The target is an SCP2 domain-containing protein from a Deltaproteobacteria bacterium.

Target sequence: MAVESVKDVFESLIPGRLERKPELAGQINAKYKFDVAGDDGGTWVVDLTTEGGSVTAGDGEADCNINIEAEDLMAIISGELNGQMAFMTGKLKVTGDMMLAMKLGSILGG

Starting antibody Fv, numbered sequentially along each chain: VH: QVQLQESGPGLVKPSQTLSLSCTVSGGSVSTERSMVSWIRQYPGKGLEWIGYIINSIFISYNPSLKSRITISQHTSENQFSLKLNSVTVADTAVYYCAREAYDEEKDEFSEIWGQGTMVTVSS VL: QSVLTQPPSASGSPGQSVTISCTGTSSDIYYGNPASWYQHHPGKAPKLIISEGSIRQSGVPDRFSGSKSGNTASLTVSGLQAEDEAEYYCSSSEFFDYMVFGGGTKLTVL

Here is the predicted structure of the unmutated complex.
């Protein structure tokens, strides 16, 4: 399971996580929007309000909004950047329901 | 230049509340770019994380201790505190506070620990 | 919920290299929570020596290095010196949740 790009995160990593842990959607029951800046970036909605959840490319409504550079996201996924440190340095920006940010480890597998 | 100093009672009786403070000198406990933690170590055992507070907003506690812990920040006194309710002899430990902060000028993190304070829980 | 497993002891002769392992119990832990390493000499406070998997802290000799492979982080101490005799702990955190320490490894310099 090689995760080498931003697209791999949203098309493979997160969907695979939801498949392995289908109860996660019901536990969180919210929508996240990831706006990933930079080359190879994009916007995705992780919808955990339906059974098993889903990940959809493109804009949409969400309860928690995450803004991050593609390079920083991939550094978090590879284990080179700690997610708490990314938040503290402003590399991971959170708007909307800040308490949902506490659940990001469940979503991103870490 | 930032330094941390723990202080507390040294001896606490079972069932009482342990109260510790951590005083920050050469800096501030309130910052948008820091994490403040409490950690303990029973003599001859490993380190155990108790809890932390990040940016005065996110508070997290060790699940095994969660029902008994309160961590607070006291910005005006440059302090933060730990209260642990209903102590037993298993809570006998050296208690440390630690602060991790990002220095924008140097573009680097630093982590500073206090020297620790021994707390014995005994009748 | 995560557990970090370290060998209880390790040893090496002066000038040799020793590697201390730290293995997580969940396959998902390494994606968002790189291991940190602490050195603890008796009677002193623990000292962070490696953060975010591989970043040496200021004042730490370059003979200390951190790496990871899969769900295992490693601390390597090369060119062992007598002052390296200490307890070494790995730690990791769930993204915005709680931290955990490994059980510690007592390094003896023979």
């Amino acid at each position: 399971m090689a995760v080498e790009s931003v697209k791999d995160v949203f098309e493979s990593l997160i969907p695979g996580r939801l498949e392995r842990k289908p109860e996660l959607a019901g536990q969180i029951n919210a929508k996240y929007k990831f706006d990933v800046a930079g080359d190879d970036g994009g916007t995705w909605v992780v919808d955990l309000t339906t059974e098993g959840g889903s990940v959809t490319a493109g804009d949409g409504e969400a309860d928690c909004n995450i803004n991050i550079e593609a390079e920083d996201l991939m550094a978090i996924i590879s284990g080179e950047l700690n997610g708490q440190m990314a938040f503290m340095t402003g590399k991971l920006k959170v708007t909307g329901d800040m308490m949902l940010a506490m659940k990001l480890g469940s979503i991103l597998g870490g | 230049q930032v330094q941390l100093q723990e202080s507390g009672p040294g001896l606490v009786k079972p069932s009482q509340t342990l109260s510790l403070s951590c005083t920050v000198s050469g800096g501030s406990v309130s910052t948008e770019r820091s994490m403040v933690s409490w950690i303990r170590q029973y003599p001859g055992k490993g380190l155990e994380w108790i809890g932390y507070i990040i940016n005065s907003i996110f508070i997290s506690y060790n699940p095994s201790l969660k029902s008994r812990i309160t961590i607070s920040q006291h910005t005006s006194e440059n302090q933060f505190s730990l209260k642990l309710n209903s102590v037993t002899v298993a809570d006998t430990a050296v208690y440390y506070c630690a602060r991790e902060a990002y220095d924008e000028e140097k573009d680097e993190f630093s982590e500073i620990w206090g020297q620790g304070t021994m707390v014995t829980v005994s009748s | 919920q995560s557990v970090l497993t370290q060998p209880p002891s390790a040893s090496g002769s002066p000038g040799q290299s020793v590697t201390i392992s730290c293995t997580g119990t969940s396959s998902d832990i390494y994606y968002g929570n790189p291991a940190s390493w602490y050195q603890h000499h008796p009677g002193k406070a623990p000292k962070l020596i490696i953060s975010e998997g591989s970043i040496r802290q200021s004042g730490v000799p370059d003979r200390f290095s951190g790496s990871k492979s899969g769900n295992t982080a490693s601390l390597t101490v090369s060119g062992l010196q007598a002052e390296d005799e200490a307890e070494y702990y790995c730690s990791s955190s769930e993204f915005f949740d709680y931290m955990v320490f490994g059980g510690g490894t007592k390094l003896t310099v023979l």

All structures and binding outcomes here are computed rather than measured.

## Variant 1

Problem: Heavy-chain Ile57, in CDR-H2, has no lasting contact with the target. What does I57Q do?

Solution: The swap is predicted to be tolerated, with little change, so the starting design remains the baseline. Gln57 also stays off the target, which probably explains why its polarity matters little.

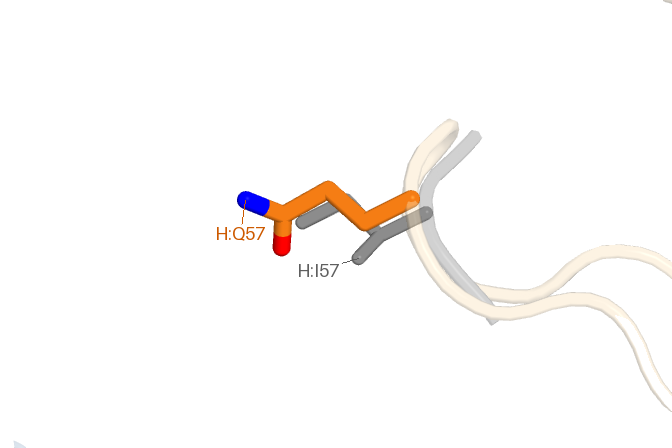
Heavy-chain I57Q, with the old side chain gray and the new orange; target residues, blue in other close-ups, are too distant to appear. Throughout, dashed lines are the polar contacts of just the one model drawn; a bond that most other predictions lack is treated as absent in the text.

## Variant 2

Problem: In CDR-L1, light-chain Asp28 forms a salt bridge with target Arg17, while Tyr30 has no stable partner. How do D28E and Y30N fare together?

Solution: By the model, this variant is about as likely to bind as the baseline, which stays. Glu28 keeps the charge but loses the salt bridge, and Asn30 grazes target Gly109 and Gly110. The bridge seems dispensable, as exposed ion pairs often are.

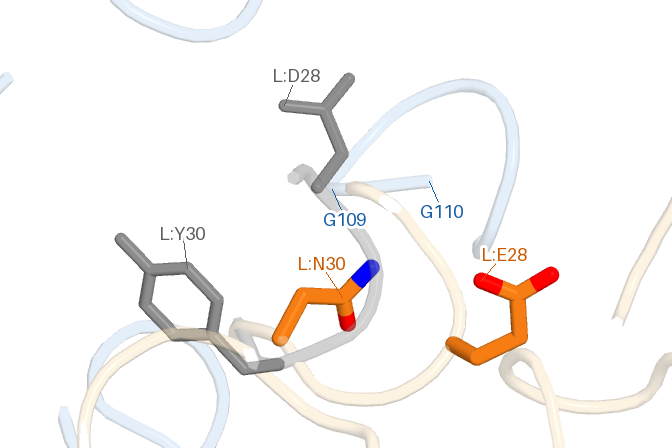
Light-chain D28E and Y30N near target Gly109 and Gly110, with the old binder overlaid on the new pose.

## Variant 3

Problem: Heavy-chain Ile54 (CDR-H2) rests against target Gln84, and light-chain Glu94 (CDR-L3) makes no consistent contact. What follows from I54V with E94I?

Solution: The pair is computed to be neutral and is not kept. Val54 lies against target Phe87 and Met88, while Ile94 only brushes Gln84. One patch of packing may simply replace another.

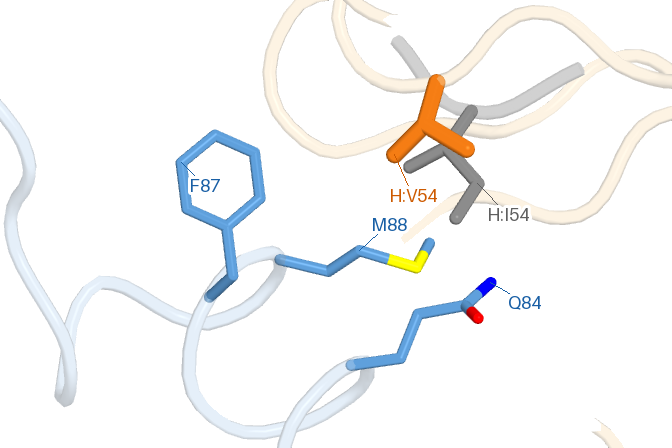
Heavy-chain I54V with target Gln84, Phe87 and Met88.

## Variant 4

Problem: Heavy-chain Met35, in CDR-H1, sits against target Met88. What is the effect of M35R?

Solution: This swap is predicted to boost binding and enters the baseline. Arg35 keeps the Met88 contact and adds a hydrogen bond to target Gln84, which also gains a bond to the light-chain Phe95 backbone and loses one to light-chain Ser93. Arginine likely suits the site because its long stem packs like methionine while its tip donates hydrogen bonds.

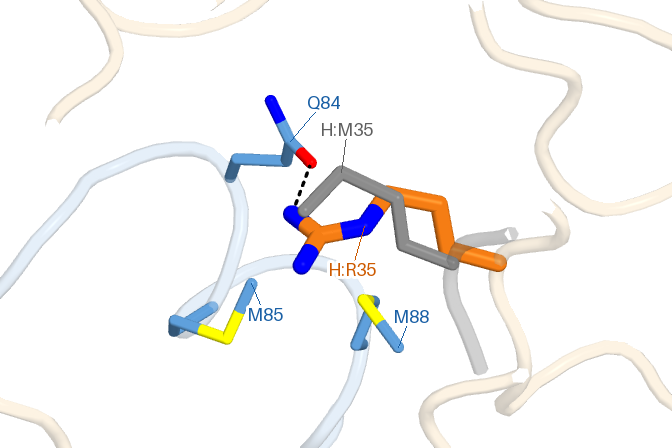
Heavy-chain M35R with target Gln84, Met85 and Met88.

## Variant 5

Problem: Heavy-chain Ser34 (CDR-H1) skims target Met88. Light-chain Phe95 (CDR-L3) nestles among target Ile76, Gly83, Leu92, Leu104, Gly105 and Leu108. What happens with S34K and F95T?

Solution: The variant is expected to be a far weaker binder and is dropped. The model cannot place it reliably on the target. Threonine is probably too small and polar for the greasy pocket around the ring, although Lys34 may contribute.

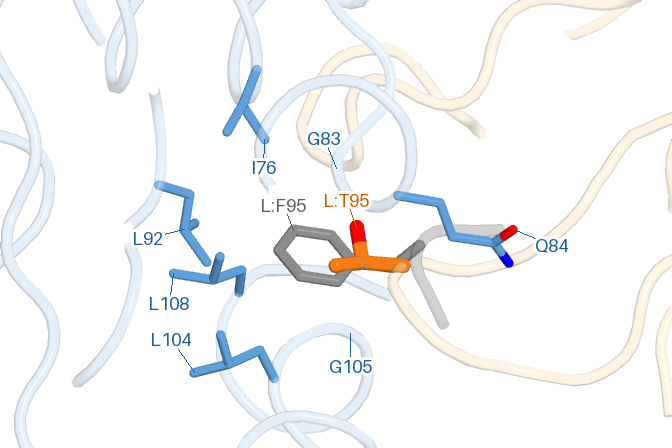
Light-chain F95T with target residues including Ile76, Leu92, Leu104 and Leu108.

## Variant 6

Problem: Heavy-chain Arg35 hydrogen-bonds to target Gln84 and leans on Met88, while light-chain Asp28 now touches target Gly110. How does R35Y with D28Y compare?

Solution: The combination is computed to be unfavorable, so the baseline holds. Tyr35 reaches Met88 without bonding to Gln84, and Tyr28 finds no regular partner. The missing hydrogen bond is a plausible cause, though the swaps cannot be separated.

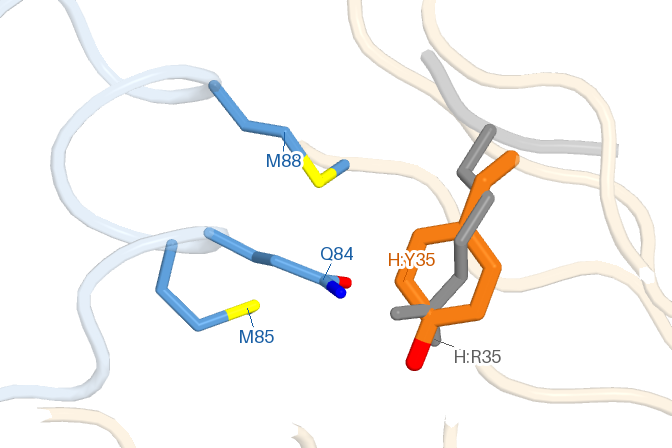
Heavy-chain R35Y with target Gln84, Met85 and Met88.

## Variant 7

Problem: Heavy-chain Arg33 (CDR-H1) lies against target Met88, and light-chain Phe95 fills its hydrophobic pocket. What do R33D and F95Y do?

Solution: They are predicted to be severely damaging and are discarded. No dependable bound structure emerges. Burying a tyrosine hydroxyl among nonpolar side chains could be costly, as could reversing the charge at heavy-chain position 33.

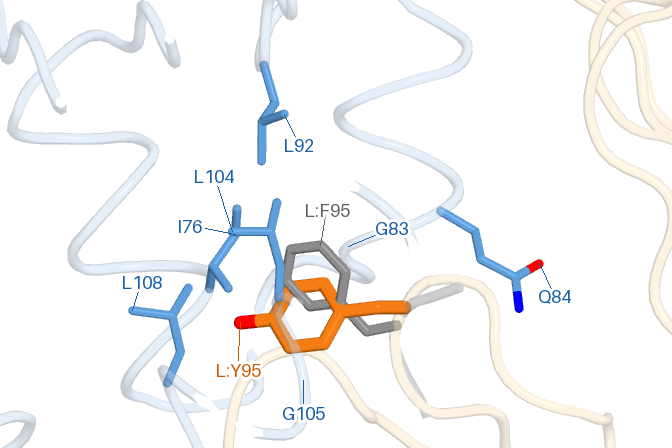
Light-chain F95Y with target residues including Ile76, Leu92, Leu104 and Leu108.

## Variant 8

Problem: Light-chain Pro34 (CDR-L1) lines the target loop from Gly79 to Asn82. Light-chain Phe96 (CDR-L3) meets target Gln84, Phe87, Ala101 and Met102. What comes of P34Y with F96W?

Solution: This variant is less likely to bind, by the model, and the baseline stands. Tyr34 touches only Gly79, and Trp96 keeps the old partners except Gln84. Neighbouring light-chain Phe95 loses target Leu92, suggesting that the added bulk disturbs the fit.

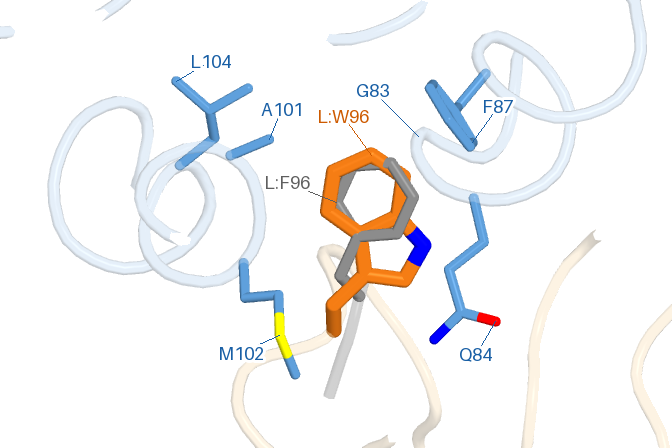
Light-chain F96W with target residues including Gln84, Phe87, Ala101 and Met102.

## Variant 9

Problem: Light-chain Ile29 (CDR-L1) just reaches target Met1 and Ile77, while light-chain Phe96 covers the patch around target Phe87. What is expected of I29M with F96Q?

Solution: The pair is predicted to diminish binding sharply and is set aside. Its placement is too uncertain to read contacts from. A polar amide probably matches this mostly nonpolar patch poorly, but Met29 cannot be excluded as a cause.

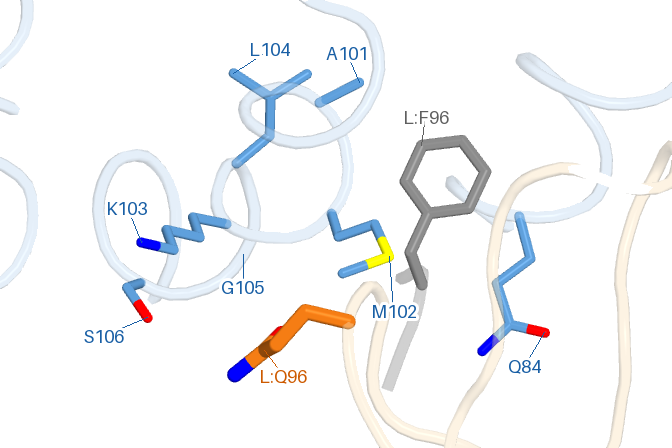
Light-chain F96Q with target residues including Gln84, Ala101 and Met102.

## Variant 10

Problem: Heavy-chain Arg33 contacts target Met88. What does R33Y do alone?

Solution: A weaker binder is expected, so arginine stays. Tyr33 still meets Met88, but other contacts disappear, including a hydrogen bond from light-chain Glu52 to the target Asn82 backbone. The rigid ring may shift how the antibody sits; the local contacts alone do not explain the loss.

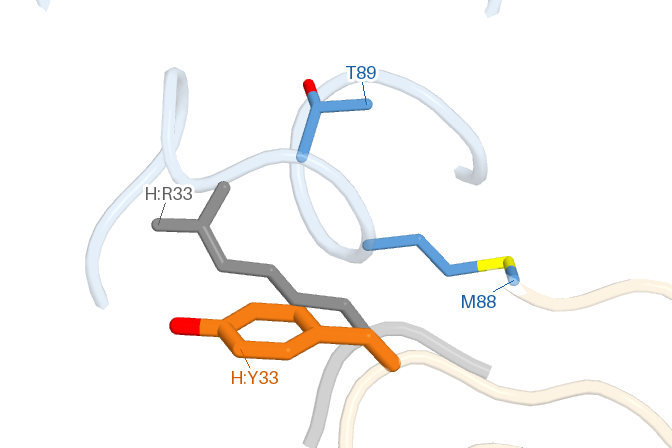
Heavy-chain R33Y with target Met88 and Thr89.

## Variant 11

Problem: Heavy-chain Arg35 engages target Gln84 and Met88, and heavy-chain Ile59 (CDR-H2) grazes target Met102. How do R35V and I59V fare?

Solution: The swaps are predicted to be damaging, and neither is kept. Val35 retains only Met88, and Val59 has no persistent contact. As with tyrosine at position 35, the Gln84 hydrogen bond is gone, supporting the inference that packing alone cannot replace arginine.

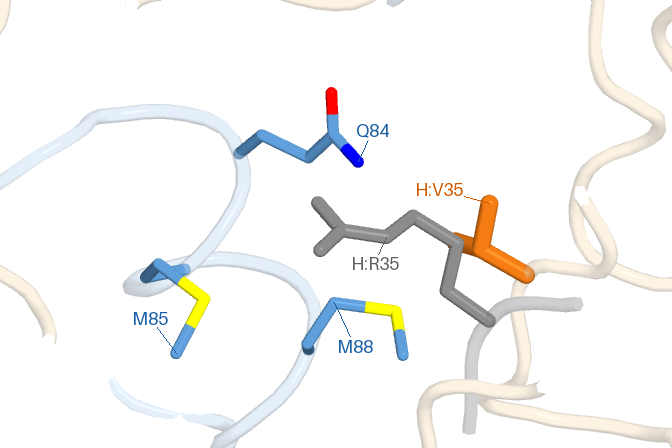
Heavy-chain R35V with target Gln84, Met85 and Met88.

## Variant 12

Problem: Light-chain Pro34 follows the target loop from Gly79 to Asn82, and light-chain Phe96 contacts target Gln84, Phe87, Ala101 and Met102. What about P34L with F96L?

Solution: This pair is computed to be favorable, and both swaps join the baseline. Leu34 lightly touches Gly79 and Asn82, while Leu96 holds Phe87, Ala101 and Met102. Light-chain Ser93 regains its hydrogen bond to Gln84. Given the tryptophan and glutamine variants, position 96 may prefer a compact hydrophobic side chain, though no variant isolates it.

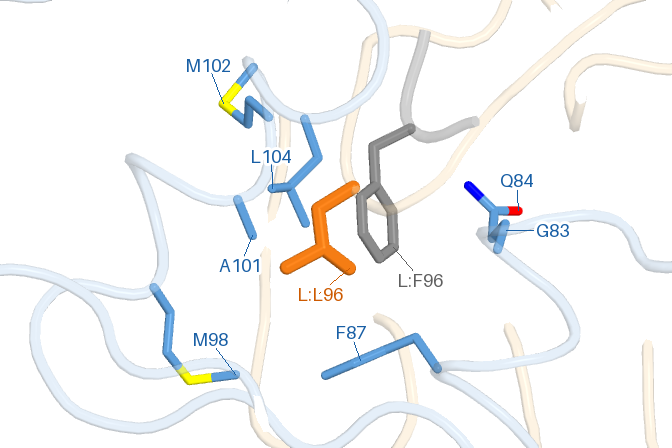
Light-chain F96L with target residues including Phe87, Ala101 and Met102.

## Variant 13

Problem: Heavy-chain Arg33 now rests on target Thr89, and light-chain Tyr30 on target Gly105 and Gly109. What results from R33I with Y30R?

Solution: By the model, the variant is much less likely to bind, and the baseline is unchanged. Ile33 meets target Met88 instead, while Arg30 loses hold of the target. A flat ring may cover the glycines better than a flexible, charged chain, and variant 10 suggests that losing Arg33 also costs something.

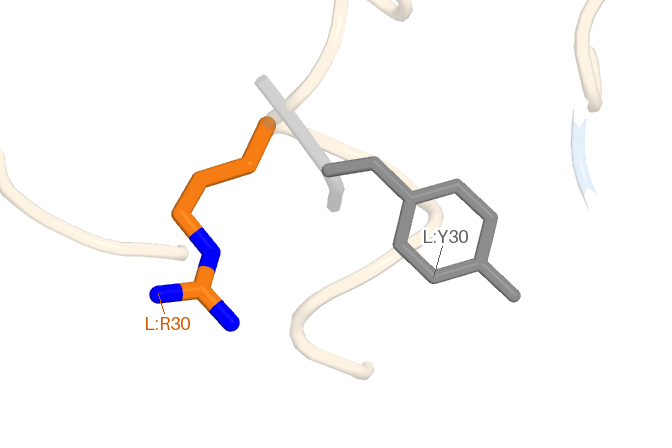
Light-chain Y30R, with the old binder overlaid on the new pose and no target residue near enough to draw.

## Variant 14

Problem: Heavy-chain Glu100 (CDR-H3) lies against target Met88, while light-chain Ile55 (CDR-L2) has no settled contact. What do E100L and I55K bring?

Solution: They are predicted to be advantageous and are carried into the baseline. Leu100 keeps the Met88 contact, and Lys55 stays clear of the target. Replacing a charge with a hydrocarbon beside methionine is a plausible reason, but an indirect effect of Lys55 remains possible.

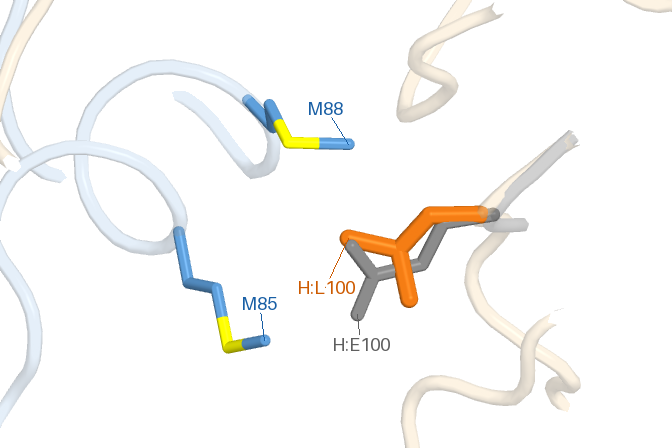
Heavy-chain E100L with target Met85 and Met88.

## Variant 15

Problem: Heavy-chain Ile57 now touches target Met98. What does I57R change?

Solution: The variant is expected to be neither a stronger nor a weaker binder, so isoleucine stays. Arg57 gives up the Met98 contact, which appears to contribute little.

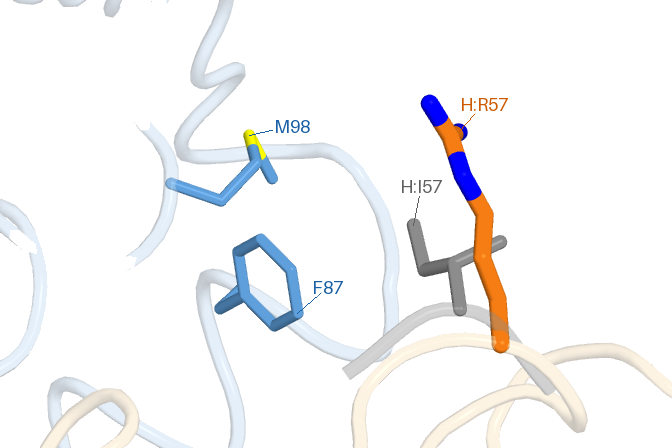
Heavy-chain I57R with target Phe87 and Met98.

## What the predictions favor

The best design is variant 14, carrying heavy-chain M35R and E100L with light-chain P34L, I55K and F96L. It is expected to be a far stronger binder than the start, with moderate confidence in its modelled interface.

Final sequence: VH: QVQLQESGPGLVKPSQTLSLSCTVSGGSVSTERSRVSWIRQYPGKGLEWIGYIINSIFISYNPSLKSRITISQHTSENQFSLKLNSVTVADTAVYYCARLAYDEEKDEFSEIWGQGTMVTVSS VL: QSVLTQPPSASGSPGQSVTISCTGTSSDIYYGNLASWYQHHPGKAPKLIISEGSKRQSGVPDRFSGSKSGNTASLTVSGLQAEDEAEYYCSSSEFLDYMVFGGGTKLTVL

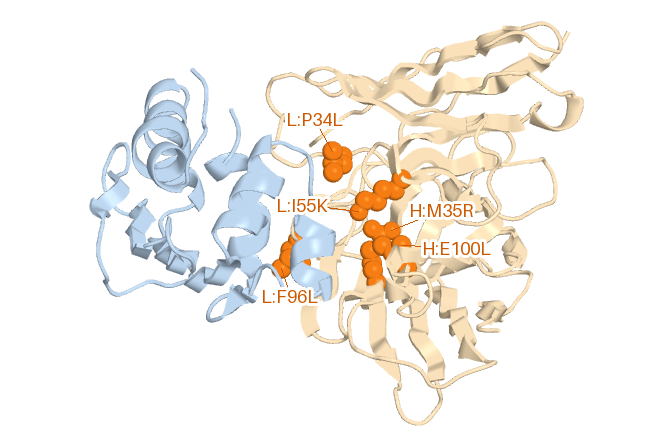
The final complex, with the target pale blue, the binder pale orange and side chains changed from the start as orange spheres.

The predictions favor hydrophobic packing around a polar anchor, target Gln84. Heavy-chain position 35 does best with arginine, which hydrogen-bonds to Gln84 alongside heavy-chain Tyr52, light-chain Ser93 and the light-chain Phe95 backbone. The nearby target surface of Met85, Met88 and Thr89 appears to suit nonpolar heavy-chain Leu100 and Phe109, together with heavy-chain Arg33.

They also favor phenylalanine at light-chain position 95, in the pocket lined by target Ile76, Leu92, Leu104 and Leu108. Light-chain Leu96, paired with Leu34, offers a compact hydrophobic fit against target Phe87, Ala101 and Met102, while the ring of light-chain Tyr31 covers target Leu13 and Ile77. Heavy-chain position 57 tolerates polar or charged replacements.

The predictions argue against replacing heavy-chain Arg33 or Arg35, adding polarity at light-chain positions 95 and 96, putting bulkier rings at light-chain positions 34 and 96, or placing arginine at light-chain position 30. Most of these cautions rest on paired swaps, so each residue's share remains an inference.